Designing a minibinder against the chromophore lyase CpcS/CpeS

The site on the chromophore lyase CpcS/CpeS posed a problem of mixed chemistry. Its strands and adjoining loops placed aliphatic and aromatic side chains beside charged ones, so a binder had to cover greasy surface without leaving polar groups cut off from both water and a partner.

Target sequence: MTISDFFQHRAGTWASQRTSHHLIIKKSESGKSEIKVEFLEANTPDVTALCQEYNFDPTQAICGAKVTWDGSMEWDKGEDKHQGSTIIVAIAEGENIQSGKLLRQQGYAEKAPVVGRYVMGEDGVLSLITEYGTLYSEEKLWFPRPNVCMRAGITIGMSNVASYCTEIRKAT

Starting binder, 66 residues: GFEEILKTTVDLVKAGKKDEAKRLVKASIKAGKVSTENMIEIYKALFKVASPRTLIEFYHLLMSYI

In silico complex, binder last:
């Protein structure tokens, strides 16, 4: 499975259930969301714009995705909505397209851009890695079945969070 | 100490001996040899070596002590 095949397979609308543990403060939380993933070809305007924002040559882009989520934490009873969208882009840095840079659209509070990495494993497991200063974040994604995506994550830094997520593709 | 527990846990997981690794970690936590910060270090180290199924099993194990 190539990185592009993985991004194409992620396309769709997903019912997502996430459990997170904040390890230092010893709190857990669960939340549900709907996640829409749109596959973006390398030459789409959104992909090109993100490459230019990070000063990457757009011809190095393999593909991207627009990810939109709408959900709430299970214990908040919908009072704290977690809505948003982002664009991610996979960048080839040579002939090996199974690892490279990952660009992510940042929110409105702009700071120096942080460039991540991706590794597409031969076992079908995608790793997304971000390291910046003392921040370390990694997420693994895989499909145990065509319509099920699992994600496991860890973030170390100012917060220390372990999480996993089960996502089930919605029929429409 | 903890460094030896971490190394042995990683080595057992690499060898496909996840149940032995889980028993070691559980016993070490109950003996007071594994702090919350140590649990984070264990989980982080397993991201480099464990299968996704083993990661999920260790997630549930470690979170049961939080």

All structures and binding outcomes here were computed, and none was measured.

The starting binder engaged mainly through two helices. On helix 3, I40 lay against target L23, I24, I156 and N160, while Y43 and F47 met the strands around target I154. On helix 4, P52, I56, Y59, H60 and M63 ran from target V125 and W142 past Y164 to H21. Each candidate was made from the working design, meaning the best one so far.

1. The first candidate changed F to R at position 47, and its predicted binding was weaker than that of the starting design. On helix 3, the phenylalanine had rested against target E138, K140, A152, G153 and I154, with a backbone hydrogen bond to K140. The arginine variant could not be placed reliably, so the loss of that ring's packing was only a possible cause. The starting design stayed.

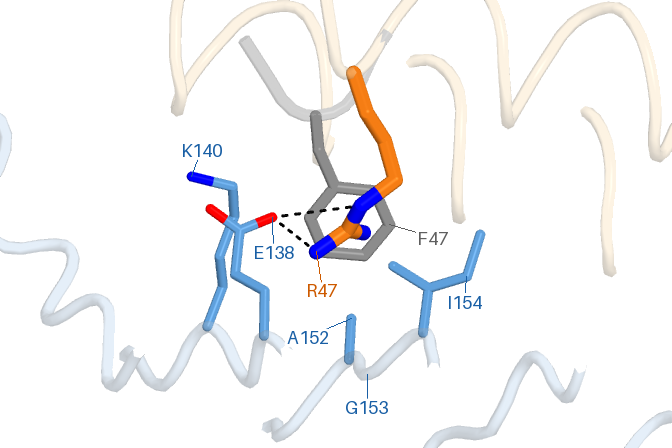
F to R at position 47, with the old side chain gray, the new one orange, and target E138, K140, A152, G153 and I154 blue. These views use one predicted model apiece and draw its polar contacts as dashes; only those that persist from model to model count as bonds in the text.

2. F to R at position 47 with P to S at position 52 was a predicted improvement. The binder shifted, and R47 packed against and hydrogen-bonded to target Y136. On helix 4, S52 kept proline's contact with target V125 and exchanged W142 for K140, forming a hydrogen bond that proline's side chain could not offer. Binder Y43 gained a hydrogen bond to target E138, as did binder R53 to the backbone of target D123, while binder Y59 lost its bond to target H21. Since the arginine alone had hurt, serine made the difference in that background, perhaps by permitting the shift. Both substitutions entered the working design.

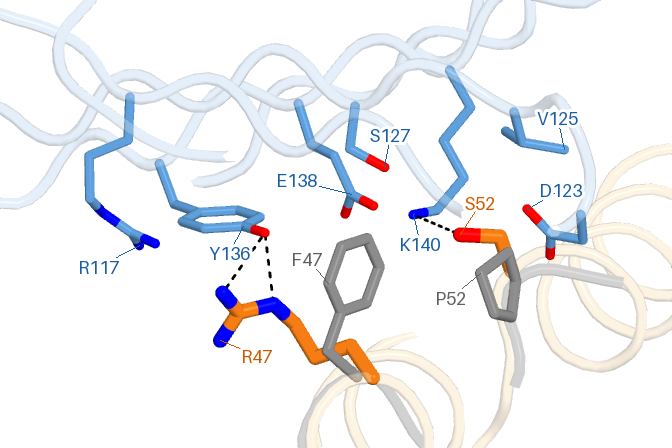
F to R at position 47 and P to S at position 52, with the old binder laid onto the new pose, near target V125, Y136 and K140.

3. With S to P at position 52 and L to F at position 62, the modelled complex bound far less tightly than the working design. No dependable arrangement emerged. Proline removed the hydroxyl that had bonded to target K140, and phenylalanine added bulk where leucine had touched target L23. Either helix 4 substitution could have been responsible, and neither was kept.

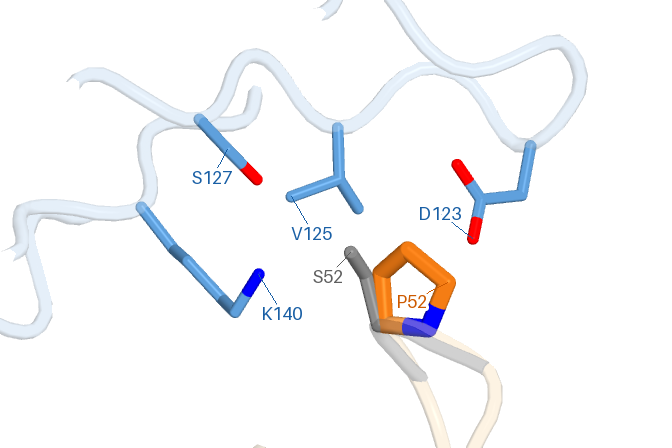
S to P at position 52, with the variant laid onto the earlier pose, near target D123, V125, S127 and K140.

4. Checked in silico, R to F at position 47 with Y to T at position 59 looked like a large downgrade. R47 had bonded to target Y136. Y59 had covered target A152, G153, A162 and Y164 and hydrogen-bonded to the backbone of G153 and S163, a reach that threonine probably could not match. The variant's placement was uncertain, however, and the two effects could not be separated.

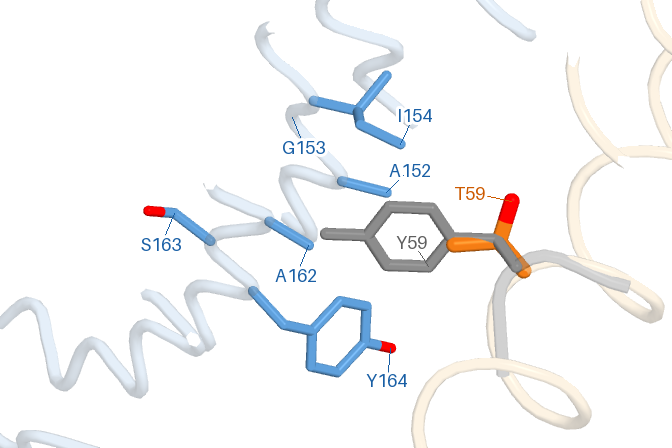
Y to T at position 59, with the variant laid onto the earlier pose, near target A152, G153, A162, S163 and Y164.

5. T to I at position 36 seemed to hurt predicted binding. Both side chains packed from helix 3 against target L23, and binder R53 gained a backbone hydrogen bond to target D123. Isoleucine would ordinarily suit a leucine neighbour, so the contacts did not explain the decline. Threonine stayed.

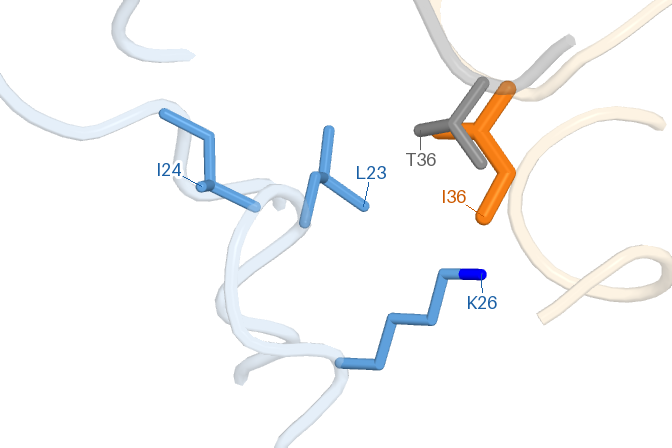
T to I at position 36, beside target L23, I24 and K26.

6. Per the model, binding after R to H at position 47 moved sharply downward. Arginine had lain against target Y136 and hydrogen-bonded to it, whereas the histidine variant had no clear position on the target. The shorter, mostly neutral histidine may have been unable to reproduce that interaction.

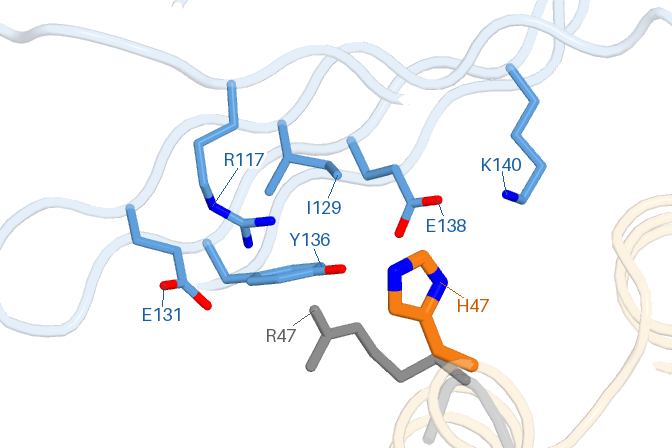
R to H at position 47, near target E131, Y136, E138 and K140.

7. This candidate combined L to M at position 62 with M to K at position 63, and its computed binding was far weaker. Late in helix 4, L62 had touched target L23, and M63 had touched H21 and A162. The new contacts could not be established. Burying lysine's charge beside an alanine was a plausible cost, although neither substitution was tested alone.

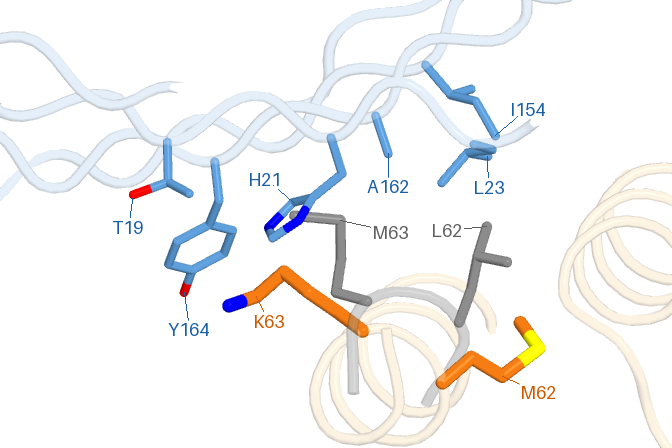
L to M at position 62 and M to K at position 63, near target H21, L23, A162 and Y164.

8. N to Q at position 38 registered as a predicted regression. Neither amide made lasting contact with the target from this helix 3 position. Binder L62 lost its contact with target L23, but how the added methylene led to that was unclear.

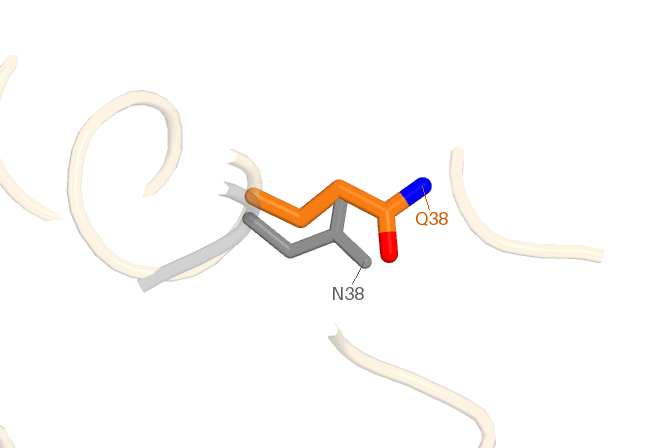
N to Q at position 38, with no target residue close enough to be drawn.

9. The complex carrying K in place of R at position 47 was predicted to bind far less tightly. Arginine's contacts with target Y136 gave way to an unresolved placement. Because lysine preserved the positive charge, charge alone appeared insufficient. The flat guanidinium group of arginine, able both to pack on a ring and to donate hydrogen bonds, probably mattered.

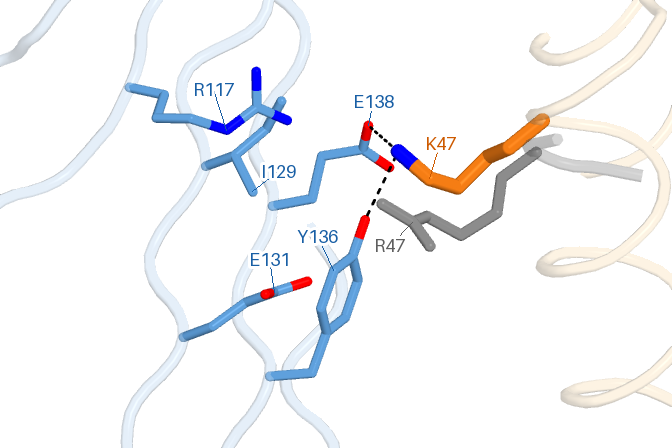
R to K at position 47, near target I129, E131, Y136 and E138.

10. In silico, I to W at position 66 looked like a wash. At the binder's terminal loop, isoleucine had touched target L23 and K26, and the larger indole reached H21, L23, I154 and A162. Meanwhile binder E37 left target I24 and binder L62 left target L23, losses that may have cancelled the gain. The working design kept isoleucine.

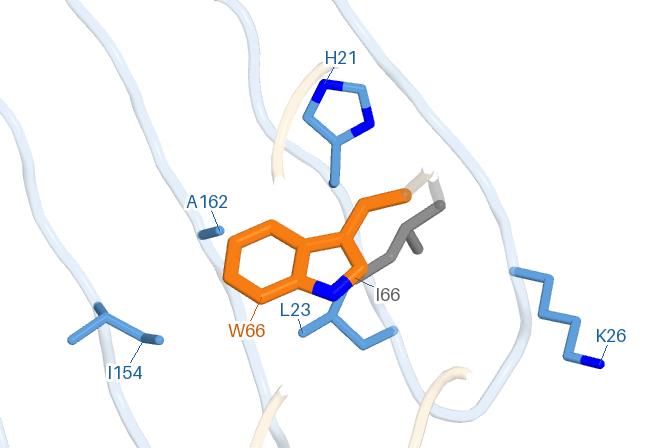
I to W at position 66, among target H21, L23, K26, I154 and A162.

11. I to F at position 40 seemed to hurt modelled binding badly. The ring retained isoleucine's contacts with target L23, I156 and N160 and added I154. However, binder E37, L55 and L62 came away from target I24, K140 and L23, respectively. Extra bulk on helix 3 may have pried at the rest of the interface, so that a local gain cost more than it returned.

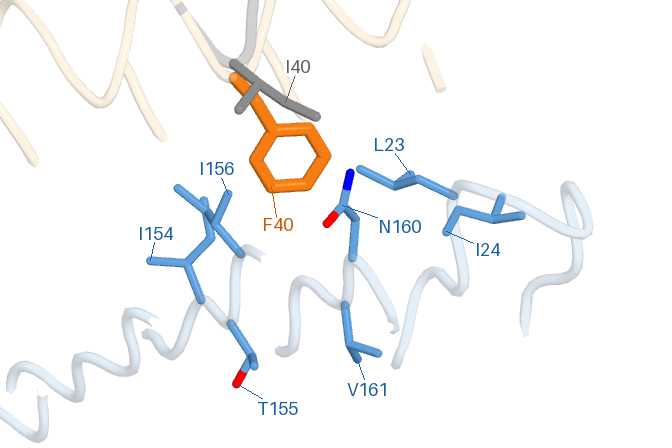
I to F at position 40, among target L23, I154, I156 and N160.

12. After S to Q at position 52, predicted binding fell steeply. Serine had fitted against target V125 and K140 and bonded to the lysine, while the glutamine variant yielded no trustworthy complex. Glutamine could also form hydrogen bonds, which suggested that serine's small size counted as well as its polarity.

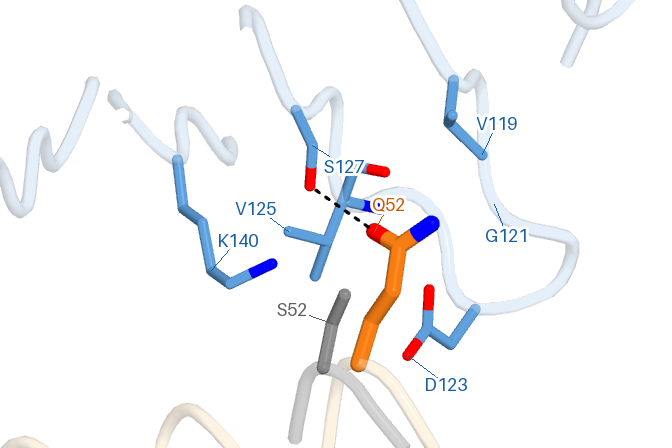
S to Q at position 52, near target D123, V125, S127 and K140.

13. The candidate assessed here had R to M at position 53 and Y to R at position 59, and its predicted binding was about on par with the working design. R53 had engaged target D123 and V125, and Y59 the strands around target G153 and S163. The binder now sat differently, with M53 against target W75 and R59 bonding to target S159 and touching V161. The tie therefore said little about these side chains in the earlier pose, and neither was adopted.

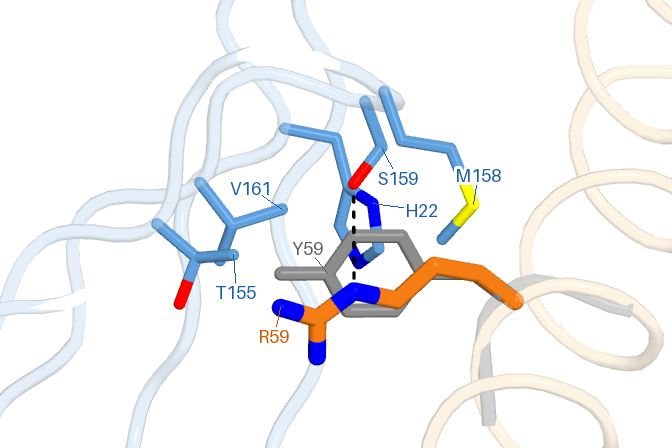
Y to R at position 59, with the old binder laid onto the new pose, near target H22, M158, S159 and V161.

14. H to Y at position 60 was a large predicted improvement. From helix 4, histidine had touched only target Y164, whereas tyrosine also reached W142 and A152. Binder M63 gained contact with target Y164, although binder E37 and L62 lost target I24 and L23. The larger ring probably filled this aromatic, largely nonpolar patch more completely. Y60 joined R47 and S52 in the working design.

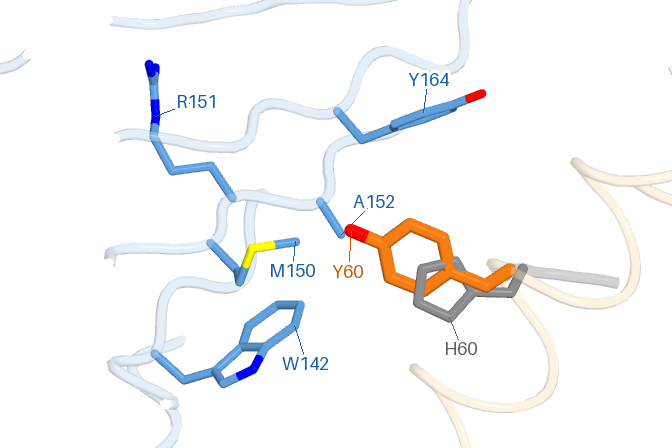
H to Y at position 60, among target W142, M150, A152 and Y164.

15. With Y to W at position 59, the modelled complex bound far less tightly than the new working design. Tryptophan still covered target A152, A162 and Y164 but lacked tyrosine's hydrogen bonds to the backbone of G153 and S163. Binder Y60 also lost target A152, and binder M63 lost target H21 and Y164. The indole apparently sacrificed polar anchoring while crowding its neighbours.

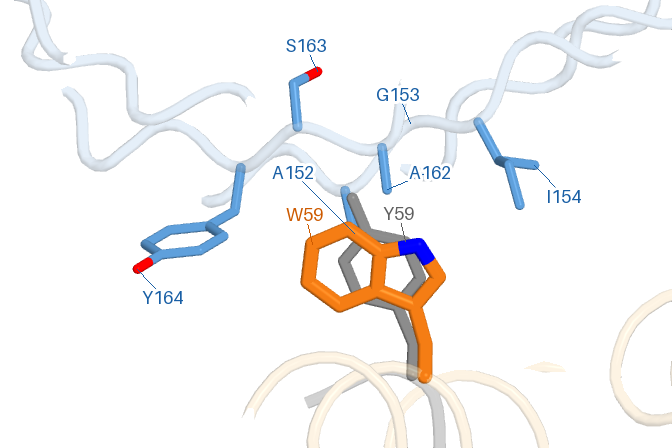
Y to W at position 59, against target A152, G153, A162, S163 and Y164.

16. Checked computationally, I to V at position 56 looked like a major downgrade. Isoleucine had reached from helix 4 to target V125, K140 and W142, and the valine variant found no convincing seat. Removing a single carbon may have left a gap in closely fitted packing.

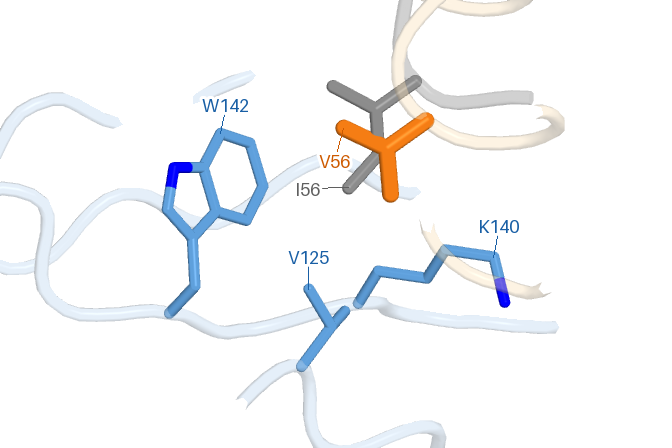
I to V at position 56, beside target V125, K140 and W142.

17. I to K at position 66 seemed to do great harm to predicted binding. Isoleucine had by now been resting on target H21 and L23, while lysine held no stable contact. Binder Y60 gained a hydrogen bond to target Y164 but lost W142 and A152, and binder M63 lost target Y164. Together with the tolerated tryptophan, this suggested that a hydrophobic terminus helped hold helix 4 in place.

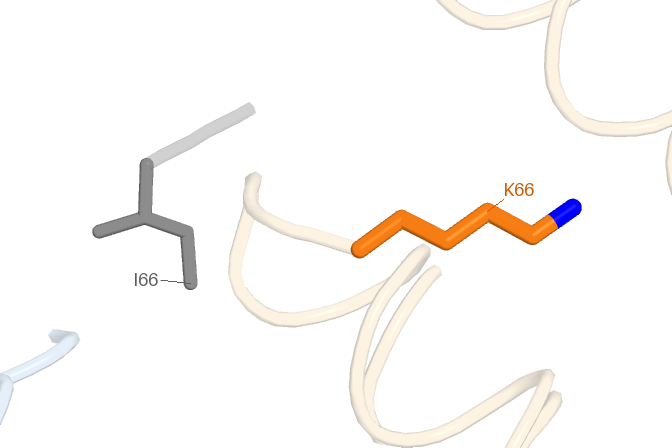
I to K at position 66, with the old binder laid onto the new pose and no target residue close enough to be drawn.

18. Per the model, S to R at position 52 with R to S at position 53 moved binding far downward. S52 had bonded to target K140 and R53 to the backbone of target D123, and no reliable geometry survived the swap. Net charge was unchanged, so side-chain location presumably mattered, though neither position could be blamed alone.

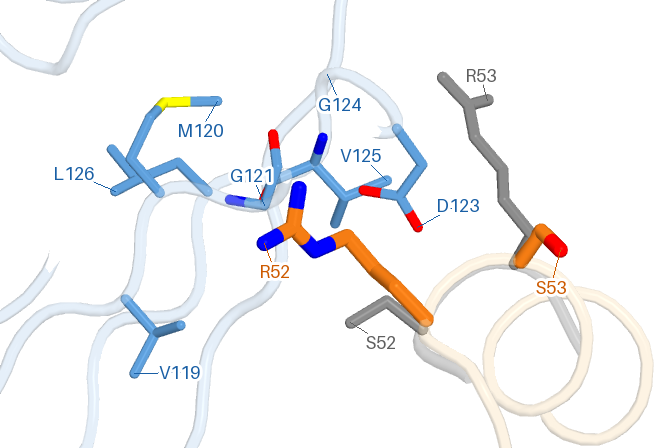
S to R at position 52 and R to S at position 53, with the variant laid onto the earlier pose, near target D123, G124 and V125.

19. For S to Y at position 52 with M to V at position 63, predicted binding was far weaker than that of the working design. S52 had met target V125 and K140, and M63 had spanned target H21, A162 and Y164. Where the variant sat remained uncertain. Tyrosine may have been too large, or valine too short, or both.

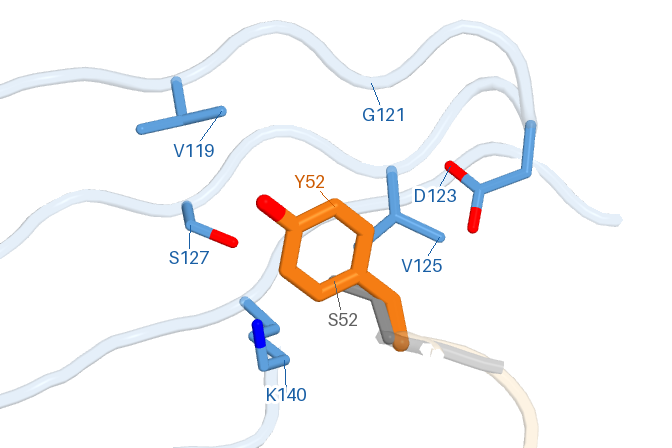
S to Y at position 52, with the variant laid onto the earlier pose, near target D123, V125, S127 and K140.

The best design overall was candidate 14, carrying F to R at position 47, P to S at position 52 and H to Y at position 60. It was predicted to bind far better than the starting design, and its interface was modelled with confidence.

Final sequence: GFEEILKTTVDLVKAGKKDEAKRLVKASIKAGKVSTENMIEIYKALRKVASSRTLIEFYYLLMSYI

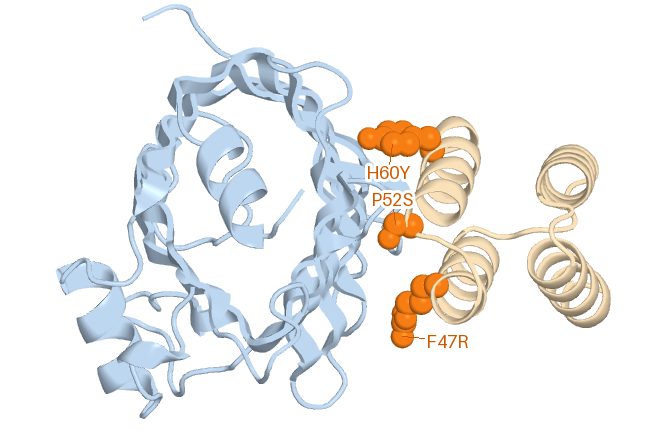
The whole final complex, with the target pale blue, the binder pale orange, and the side chains that differ from the start as orange spheres.

Against this target, the predictions favored a closely fitted helix 4. That meant a small, polar serine at position 52 for target K140, isoleucine at 56 against target V125 and W142, tyrosine at 59 to bond with the strand backbone, and tyrosine at 60 to cover target W142, A152 and Y164. Arginine at 53 and methionine at 63 also made contacts, though neither was changed alone. On helix 3, the predictions preferred isoleucine at 40 near target L23 and I156 and, with serine at 52, arginine at 47 against target Y136. Binder Y43, never varied, bonded to target E138. The terminal position 66 fared best with a hydrophobic side chain beside target L23.

The predictions disfavored added bulk at positions 40, 52 and 59, a shorter side chain at 56, histidine or lysine at 47, and lysine at 66. Even conservative substitutions could be costly, so the favored side chain was one that matched its patch in size and hydrogen bonding while leaving its neighbours' packing largely intact.